# Antibody variants against a replicative DNA helicase

This site on a replicative DNA helicase from Bacillaceae poses a problem of mixed chemistry. Its helices set lysines and arginines among acidic and nonpolar residues, and an antibody Fv must cover that surface while compensating for the water it displaces from charged groups. All structures and binding effects here are computed rather than measured, and may be mistaken.

Target sequence: MNLAEKSFLGSLIKADYLLKDTVIQPEQLESTRHQKLMRRMVELKRAGKNIDLISLTTLPDLESFGGMSYLAELLSYADLEKFDGTEKLILELWKEREKRNILTRAAMNDWEIVKVIAELDKTNQSKNEAV

Starting Fv: VH: QVQLVQSGAEVKKPGASVKVSCKAFGYTLTGSYIHWVRQAPGQGLEWVGWIFPDSGNTNYAQKFQGRVTMTRDTSISTAYMELSRLRSDDTAVYYCARGPLLHDHLDIWGQGTMVTVSS VL: DIQMTQSPSSVSASVGDRVTIACRASESISNELNWYQQRPGKAPQLLIYAASTLQSGVPSRFSGSGSGTDFTLTINSLQPEDFATYYCQQEYKGPLTFGGGTKLEIK

Here is the predicted structure of the unmutated complex.
């Protein structure tokens, strides 16, 4: 369920200044559609454009994000007061996914227990820099 | 370990082209911008441009517009810079460097590639 | 284009000294100023971004200050490994531009 990601992206559409300050990287989102949308938001900002429904509808790959109706849905989940908490939840969910990936790779490759512990510790303690 | 590893030194004649590679290790290439910066012998740093490997979008300094092409192959985590119609004043060390998505501080640099242009 | 002027172009100092390097932008760049260290024969390394934020792994003897047009890099208690060339760089407006560098030499 991507309710946290919908709220996160919706909040970025509502208040695009948040993109520059967010600690969430696109690859930390679970949905590949959401990752791509966030990367397009980065490109709009780099081009000196606002991030809003108008600018997003000019993207050549708009339909890959579900079109205008999906962008409006994302915006309906915006919650600027809970943005920091939403970021924390997204990061914790990403850490849990990475830990599962580590355990799967460890099992498939017969990793030593010391290596498994080291990789889990790296993920658990990771900190993000601003986008 | 996050690092950028560049191709080896090149010696070229005026009028030729050079293509330098920059391979990323320890992080996902599409998660950052790749900048190219050059340094002539005994001189300072000069920004050439950037590429966003996710989209392939580029931005070049005006001085290089029309002579530089930046590309990437995400399947091998590699960015490229090609500089054409080389002149002797293109002799420099060319660096690739990683930058964040919305900031332009360059936190990881390749080791540099010396390009010498002489007749 | 925004021109970045560094001063001095070179400075001689001894281990243990305090050194201050200046960087001036031709127009206001807010706090969007970065500092790099380049040792002879090596690639530059990021020291400071956003005028005053230390990059991870950079010793606390390095500090940056300033905003607008005037910025400084300060090195407290100079160490042998600090003898290098230092560059400022602005990111306020493209193209990205660097200062001419300040070479820090052993006295």
């Amino acid at each position: 369920m991507n309710l946290a990601e919908k709220s996160f992206l919706g909040s970025l559409i509502k208040a695009d200044y948040l993109l520059k300050d967010t600690v969430i990287q696109p690859e930390q989102l679970e949905s590949t559609r959401h990752q791509k949308l966030m990367r397009r938001m980065v490109e709009l900002k780099r081009a000196g454009k606002n991030i809003d429904l108008i600018s997003l509808t000019t993207l050549p790959d708009l339909e890959s994000f579900g079109g205008m109706s999906y962008l409006a849905e994302l915006l309906s989940y915006a919650d600027l007061e809970k943005f920091d908490g939403t970021e924390k939840l997204i990061l914790e969910l990403w850490k849990e996914r990475e830990k599962r990936n580590i355990l799967t790779r460890a099992a498939m490759n017969d990793w030593e227990i010391v290596k498994v512990i080291a990789e889990l510790d790296k993920t658990n303690q990771s900190k993000n820099e601003a986008v | 370990q996050v690092q950028l590893v560049q191709s080896g030194a090149e010696v070229k004649k005026p009028g030729a082209s050079v293509k330098v590679s920059c391979k990323a290790f320890g992080y996902t290439l599409t998660g950052s911008y790749i900048h190219w910066v050059r340094q002539a012998p005994g001189q300072g740093l000069e920004w050439v441009g950037w590429i966003f490997p996710d989209s392939g979008n580029t931005n070049y300094a005006q001085k290089f517009q029309g002579r530089v092409t930046m590309t990437r192959d995400t399947s091998i985590s590699t960015a490229y810079m090609e500089l054409s119609r080389l002149r002797s004043d293109d002799t420099a060390v060319y660096y690739c460097a990683r930058g964040p998505l919305l900031h332009d501080h360059l936190d990881i640099w390749g080791q540099g590639t010396m390009v010498t242009v002489s007749s | 284009d925004i021109q970045m002027t560094q001063s001095p172009s070179s400075v001689s100092a001894s281990v243990g000294d305090r050194v201050t390097i200046a960087c001036r932008a031709s127009e206001s760049i807010s706090n969007e100023l970065n500092w790099y260290q380049q040792r002879p024969g090596k690639a530059p390394q990021l020291l400071i971004y956003a005028a005053s934020t230390l990059q991870s792994g950079v010793p606390s003897r390095f500090s940056g200050s300033g905003s607008g047009t005037d910025f400084t890099l300060t090195i407290n208690s100079l160490q042998p490994e600090d003898f290098a060339t230092y560059y400022c760089q602005q990111e306020y407006k493209g193209p990205l531009t660097f200062g001419g560098g300040t070479k820090l030499e052993i006295k």

Numbering is sequential along each chain. Each variant is compared with the parent sequence, the best design up to that point.

## 1. Heavy-chain L102E

Heavy-chain L102, in CDR-H3, nestles among target L19, K20, V42, K45 and V131, with a backbone-to-backbone hydrogen bond to V131. Introduced into the parent sequence, L102E produces a large loss in predicted binding. No reliable bound arrangement emerges, probably because burying a carboxylate among these hydrocarbon surfaces is costly. Leucine stays.

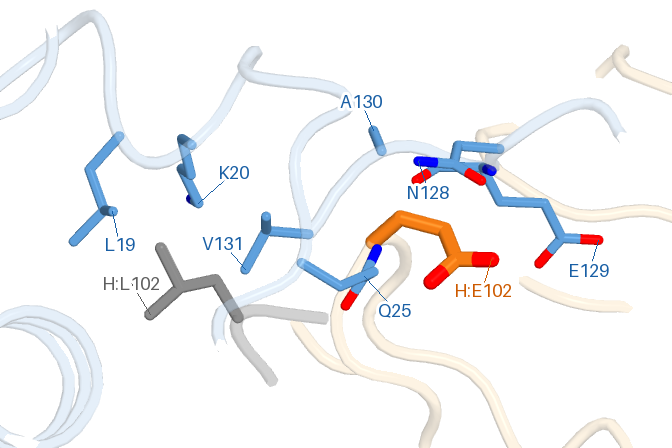
Heavy-chain L102E overlaid on the parent pose, with the old side chain gray, the new one orange, and target residues including L19, K20 and V131 blue. Each close-up shows one of several predicted models, with close polar atoms joined by dashes; a bond that most other predictions lack is treated as absent in the text.

## 2. Heavy-chain L102D

L102D replaces the same leucine, which touches target K20 and K45, with a shorter acid. The binder with L102D is predicted to underperform the parent sequence by a wide margin and is dropped. Its placement is uncertain. The lysines likely offer this position their carbon chains, so their proximity need not reward a negative charge.

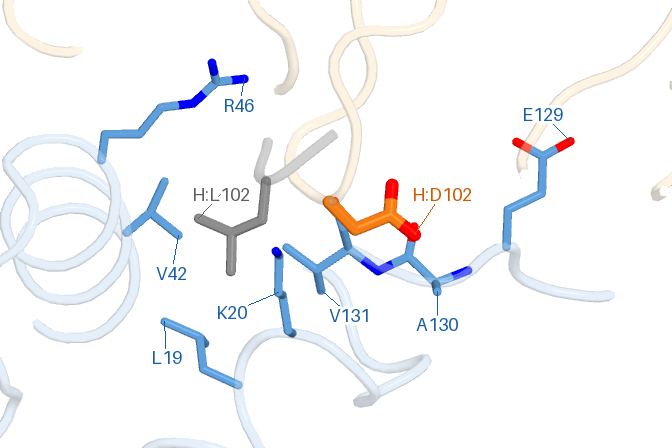
Heavy-chain L102D overlaid on the parent pose, with target L19, K20, V42, R46 and V131.

## 3. Heavy-chain T30I/D54Y

Heavy-chain T30 grazes target R39, while heavy-chain D54 forms salt bridges with R39 and R40 but lies near the like-charged E43. If I had to sum up the prediction for T30I/D54Y in a word, it'd be neutral.

I30 remains peripheral and Y54 rests against R39, a contact that heavy-chain F52 loses. Target K20 gains a salt bridge with light-chain E32 and a hydrogen bond from heavy-chain H103 to its backbone. Gains and losses may cancel, and neither mutation is kept.

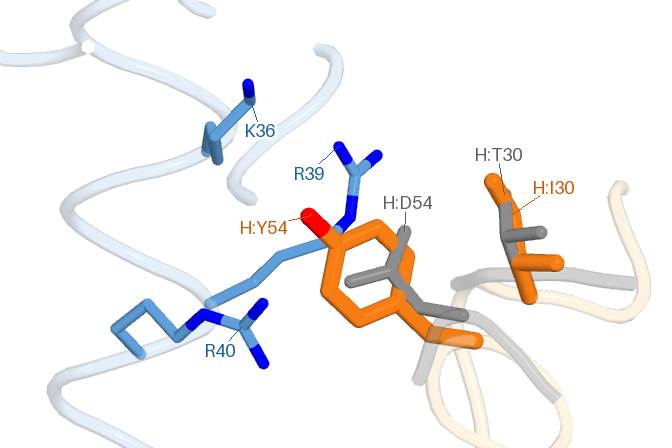
Heavy-chain T30I/D54Y with target K36, R39 and R40.

## 4. Heavy-chain Y33G

Heavy-chain Y33, in CDR-H1, lies against target V42 and R46. Y33G against this target: strongly unfavorable in the prediction. The complex cannot be modelled with confidence. Removing the side chain plausibly leaves a cavity and loosens the loop, and the parent sequence stands.

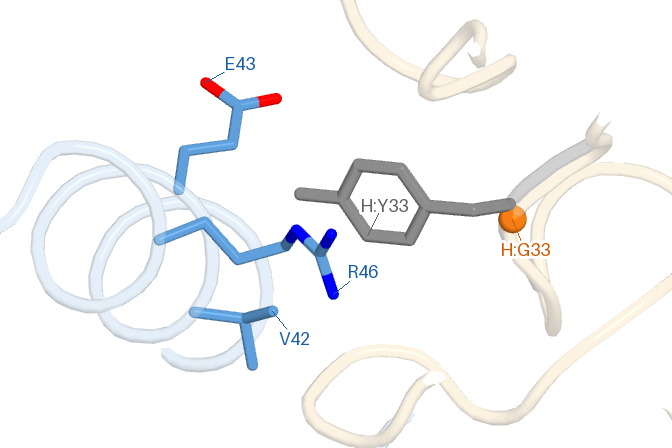
Heavy-chain Y33G with target V42, E43 and R46.

## 5. Heavy-chain L102K

L102K puts a positive charge where leucine meets target L19, V42 and V131 and the nearby lysines. Introduced into the parent sequence, it produces a steep loss in computed binding and is discarded. No convincing pose results. Since both signs of charge fail, this position appears to need nonpolar character.

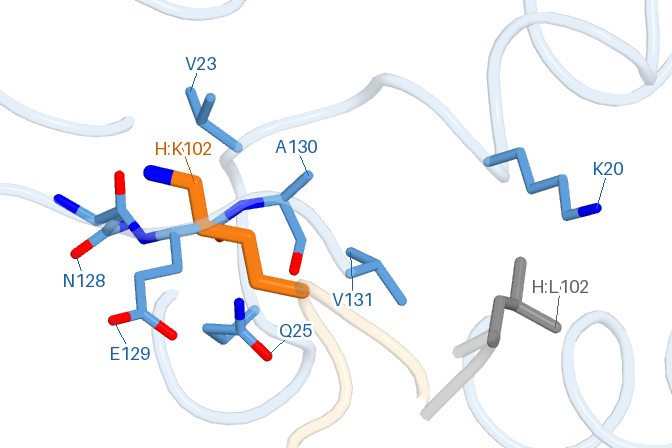
Heavy-chain L102K overlaid on the parent pose, with target K20, V23, Q25 and V131.

## 6. Heavy-chain Y33M

Y33M exchanges the ring touching target V42 and R46 for a flexible thioether. The binder with Y33M is predicted to outbind the parent sequence and takes its place.

M33 keeps the contact with R46, which heavy-chain W50 and L102 now also touch. Heavy-chain F52 reaches target V42, while heavy-chain D54 loses its salt bridge to R39. Methionine may let its neighbors settle closer while filling space that glycine leaves empty.

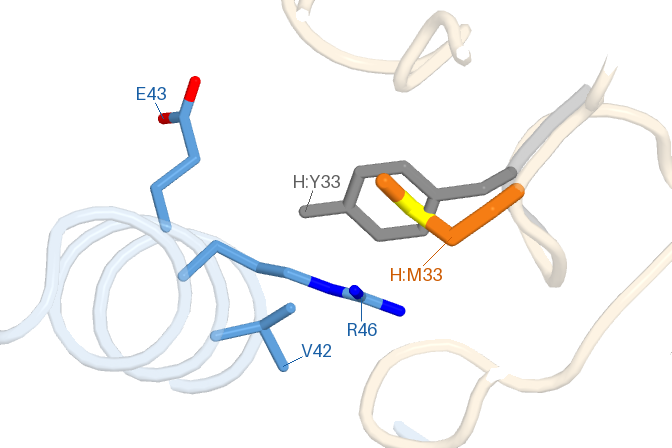
Heavy-chain Y33M with target V42, E43 and R46.

## 7. Heavy-chain W50F

Heavy-chain W50, in CDR-H2, now leans on target R46. In a word, the prediction for W50F is worse, and by a lot. The variant has no dependable pose. A phenyl ring probably covers less of the arginine than the broad, electron-rich indole does. Tryptophan stays.

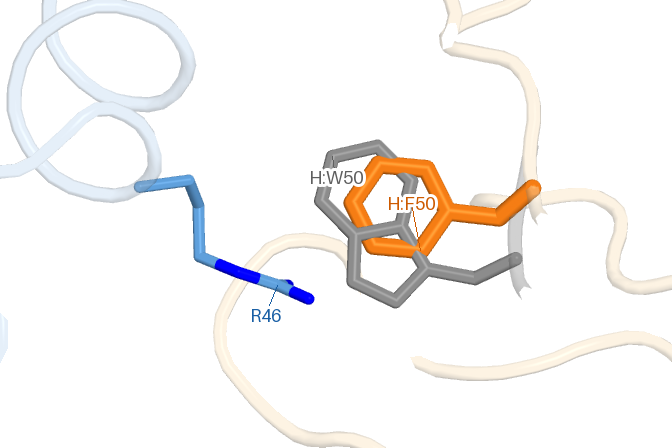
Heavy-chain W50F with target R46.

## 8. Heavy-chain S55G

Heavy-chain S55, in CDR-H2, hydrogen-bonds to target E43. S55G against this target: essentially no predicted effect. Glycine only brushes E43, suggesting that the hydrogen bond is worth little, perhaps because water can replace it. The parent sequence keeps serine.

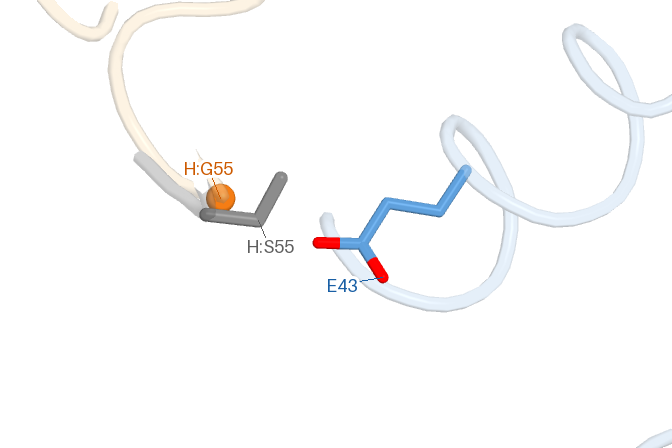
Heavy-chain S55G with target E43.

## 9. Heavy-chain G31D/D54Y

Heavy-chain G31, in CDR-H1, scarcely reaches target E27, while heavy-chain D54 touches R39 and pairs with R40. Introduced into the parent sequence, G31D/D54Y produces a large gain in predicted binding, and both mutations carry forward.

D31 forms a salt bridge with R39 and contacts E27 despite their shared charge. Y54 lies against R39 without the R40 bridge, and heavy-chain F52 loses contact with target V42. R39 may benefit from having both a counterion and an aromatic neighbor. D54Y appeared earlier with a different partner and parent, so neither mutation can take sole credit.

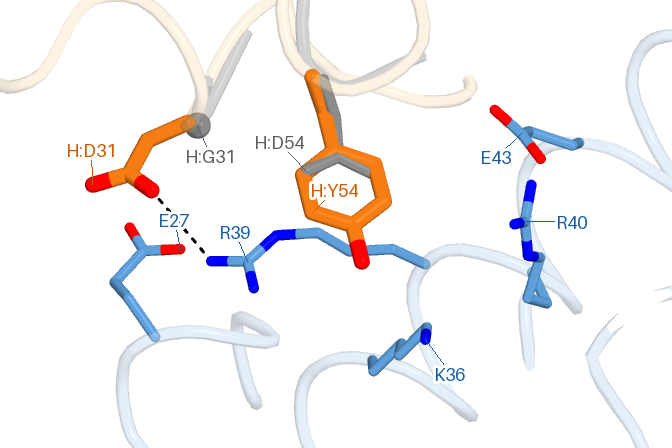
Heavy-chain G31D/D54Y with target E27, K36, R39, R40 and E43.

## 10. Heavy-chain S55E

S55E replaces the hydroxyl bonded to target E43 with a longer, acidic side chain. The binder with S55E is expected to underperform the parent sequence and is set aside.

E55 gains a salt bridge to target R40 but presses against E43. Heavy-chain F52 regains target V42, and heavy-chain D107 approaches target E129. Repulsion between acids likely outweighs the new attractions.

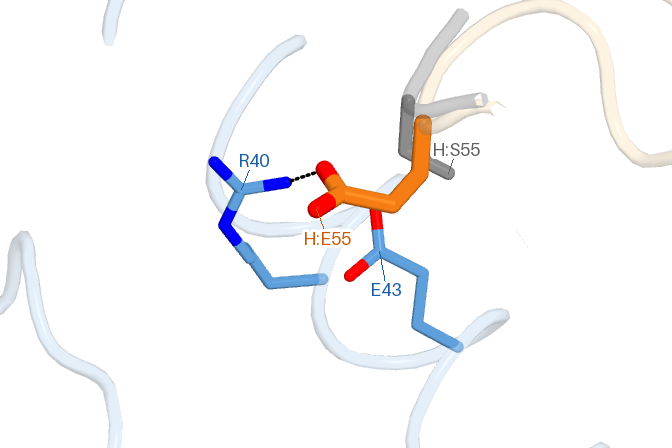
Heavy-chain S55E with target R40 and E43.

## 11. Heavy-chain N57S

Heavy-chain N57, in CDR-H2, also hydrogen-bonds to target E43. My one word for the computed effect of N57S is neutral. The shorter serine makes no lasting target contact, so this bond too appears dispensable. Asparagine remains.

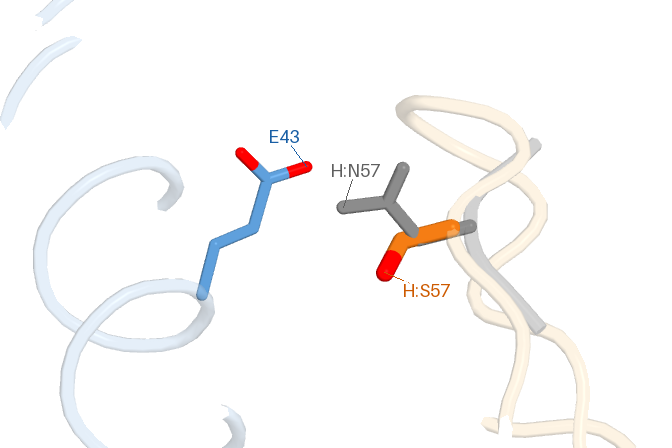
Heavy-chain N57S with target E43.

## 12. Heavy-chain D104W

Heavy-chain D104, in CDR-H3, forms a salt bridge with target R46. D104W against this target: predicted to be highly unfavorable. No trustworthy pose is found. Tryptophan removes the counterion of a closely surrounded arginine and adds bulk, either of which could explain the loss. Aspartate stays.

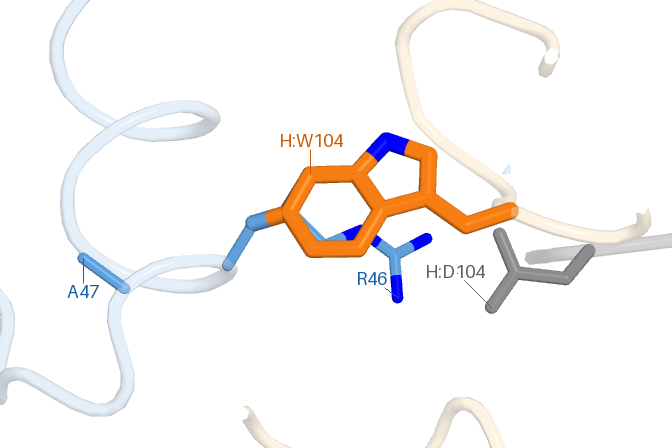
Heavy-chain D104W with target R46 and A47.

## 13. Heavy-chain F52Y

Heavy-chain F52, in CDR-H2, contacts target R39 and E43. Introduced into the parent sequence, F52Y produces a gain in modelled binding and is kept.

Y52 sits against V42 and E43, and heavy-chain S55 loses its hydrogen bond to E43. Covering the nonpolar valine may help, but the added hydroxyl has no evident hydrogen-bond partner on the target, so the contacts explain the gain only partly.

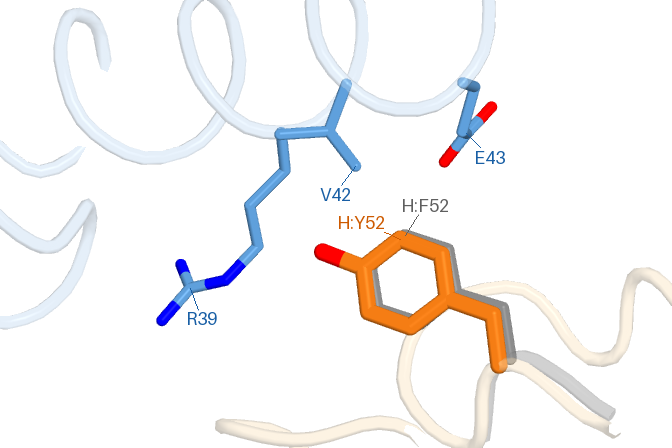
Heavy-chain F52Y with target R39, V42 and E43.

## 14. Heavy-chain Y52T/Y54F

Heavy-chain Y52 covers target V42 and E43, and heavy-chain Y54 touches R39. The binder with Y52T/Y54F is predicted to fall far short of the parent sequence, so both tyrosines stay.

T52 makes no stable target contact, F54 spreads across R39, V42 and E43, and heavy-chain L102 loses touch with target R46. One ring seemingly cannot do the work of two, although the mutations are not tested separately.

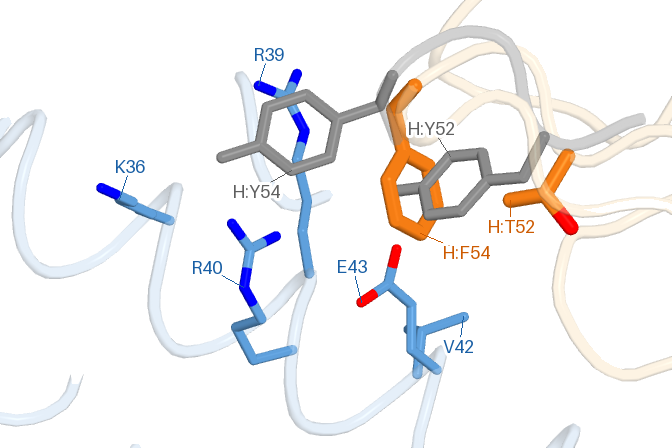
Heavy-chain Y52T/Y54F with target K36, R39, R40, V42 and E43.

## 15. Heavy-chain P100L/H103R

In CDR-H3, heavy-chain P100 skims target R46, A130 and V131. Heavy-chain H103 touches target K20 and A130, hydrogen-bonds to the K20 backbone, and bonds to R46 through its own backbone. Summed up in a word, the prediction for P100L/H103R is worse.

L100 reaches target E129. R103 keeps the K20 contacts and gains a salt bridge to target D21, but brings positive charge near K20 and loses the A130 contact and R46 bond. These costs, or the loss of proline's rigidity, may be responsible. Neither mutation is kept.

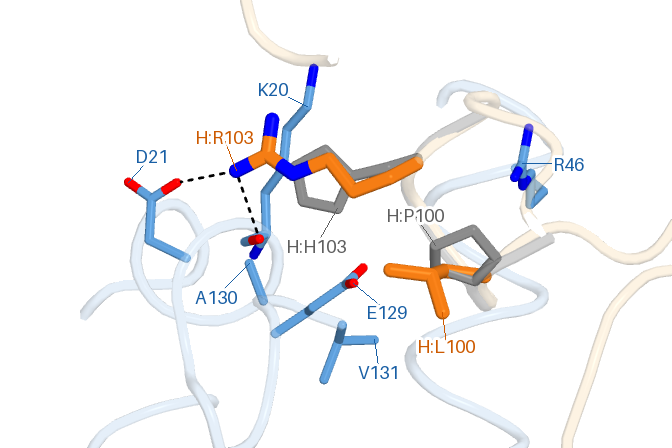
Heavy-chain P100L/H103R with target K20, D21, R46, E129, A130 and V131.

## 16. Heavy-chain D31L

Heavy-chain D31 pairs with target R39 while touching the like-charged E27. D31L against this target: unfavorable, as computed. Leucine still contacts E27 but cannot form the salt bridge, which suggests that attraction to R39 outweighs repulsion from E27. Aspartate is retained.

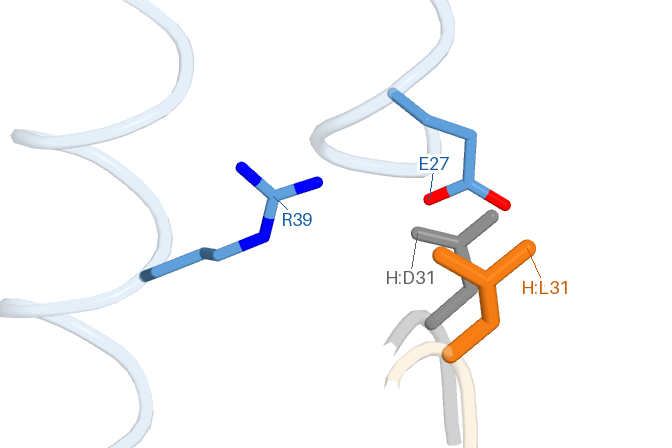
Heavy-chain D31L with target E27 and R39.

## 17. Light-chain Y49H

Light-chain Y49, a framework residue, makes only glancing contact with target E129. Introduced into the parent sequence, Y49H produces no appreciable change in predicted binding. Histidine has no persistent target contact, consistent with a position at the rim of the interface. Tyrosine stays.

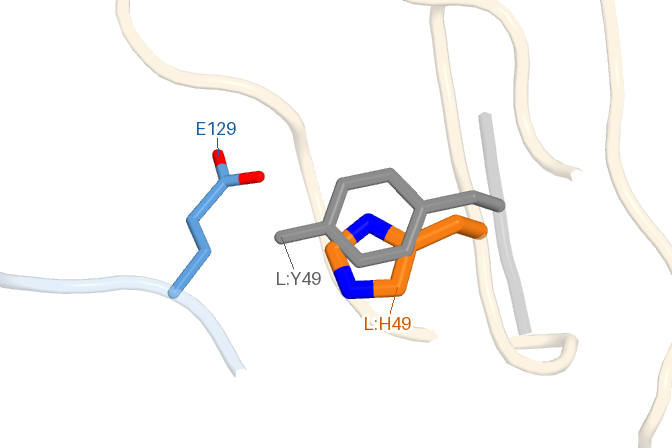
Light-chain Y49H with target E129.

## The resulting design

The best design overall carries heavy-chain G31D/Y33M/F52Y/D54Y and an unchanged light chain. It is predicted to bind far better than the start, and its interface is modelled with confidence.

Final Fv: VH: QVQLVQSGAEVKKPGASVKVSCKAFGYTLTDSMIHWVRQAPGQGLEWVGWIYPYSGNTNYAQKFQGRVTMTRDTSISTAYMELSRLRSDDTAVYYCARGPLLHDHLDIWGQGTMVTVSS VL: DIQMTQSPSSVSASVGDRVTIACRASESISNELNWYQQRPGKAPQLLIYAASTLQSGVPSRFSGSGSGTDFTLTINSLQPEDFATYYCQQEYKGPLTFGGGTKLEIK

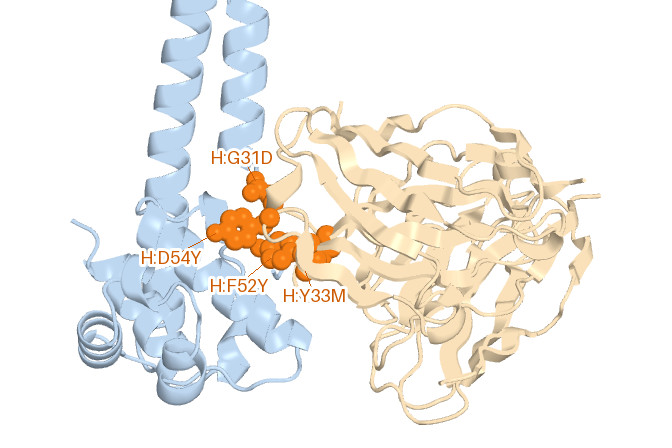
The whole final complex, with the target pale blue, the binder pale orange, and side chains that differ from the start as orange spheres.

## What this target wants

The predictions favor a nonpolar anchor in CDR-H3. Heavy-chain L102 fits among target L19, V42 and V131, while heavy-chain L101 covers P26. Beside them, heavy-chain H103 and light-chain E32 engage target K20.

They also favor giving target R39 and R46 both an acid and a surface to lie against. R46 pairs with heavy-chain D104 and is flanked by flexible M33 and broad W50. R39 pairs with heavy-chain D31 and rests on Y54. Between them, target V42 and E43 suit an aromatic ring at heavy-chain position 52, with tyrosine preferred over phenylalanine.

On the heavy chain, the predictions argue against charge at 102, glycine at 33, a smaller ring at 50, an acid at 55, and nonpolar replacements for the acids at 31 and 104. The hydrogen bonds from heavy-chain S55 and N57 each seem expendable, and a new salt bridge is favored only when it is worth more than the repulsion and lost contacts that come with it.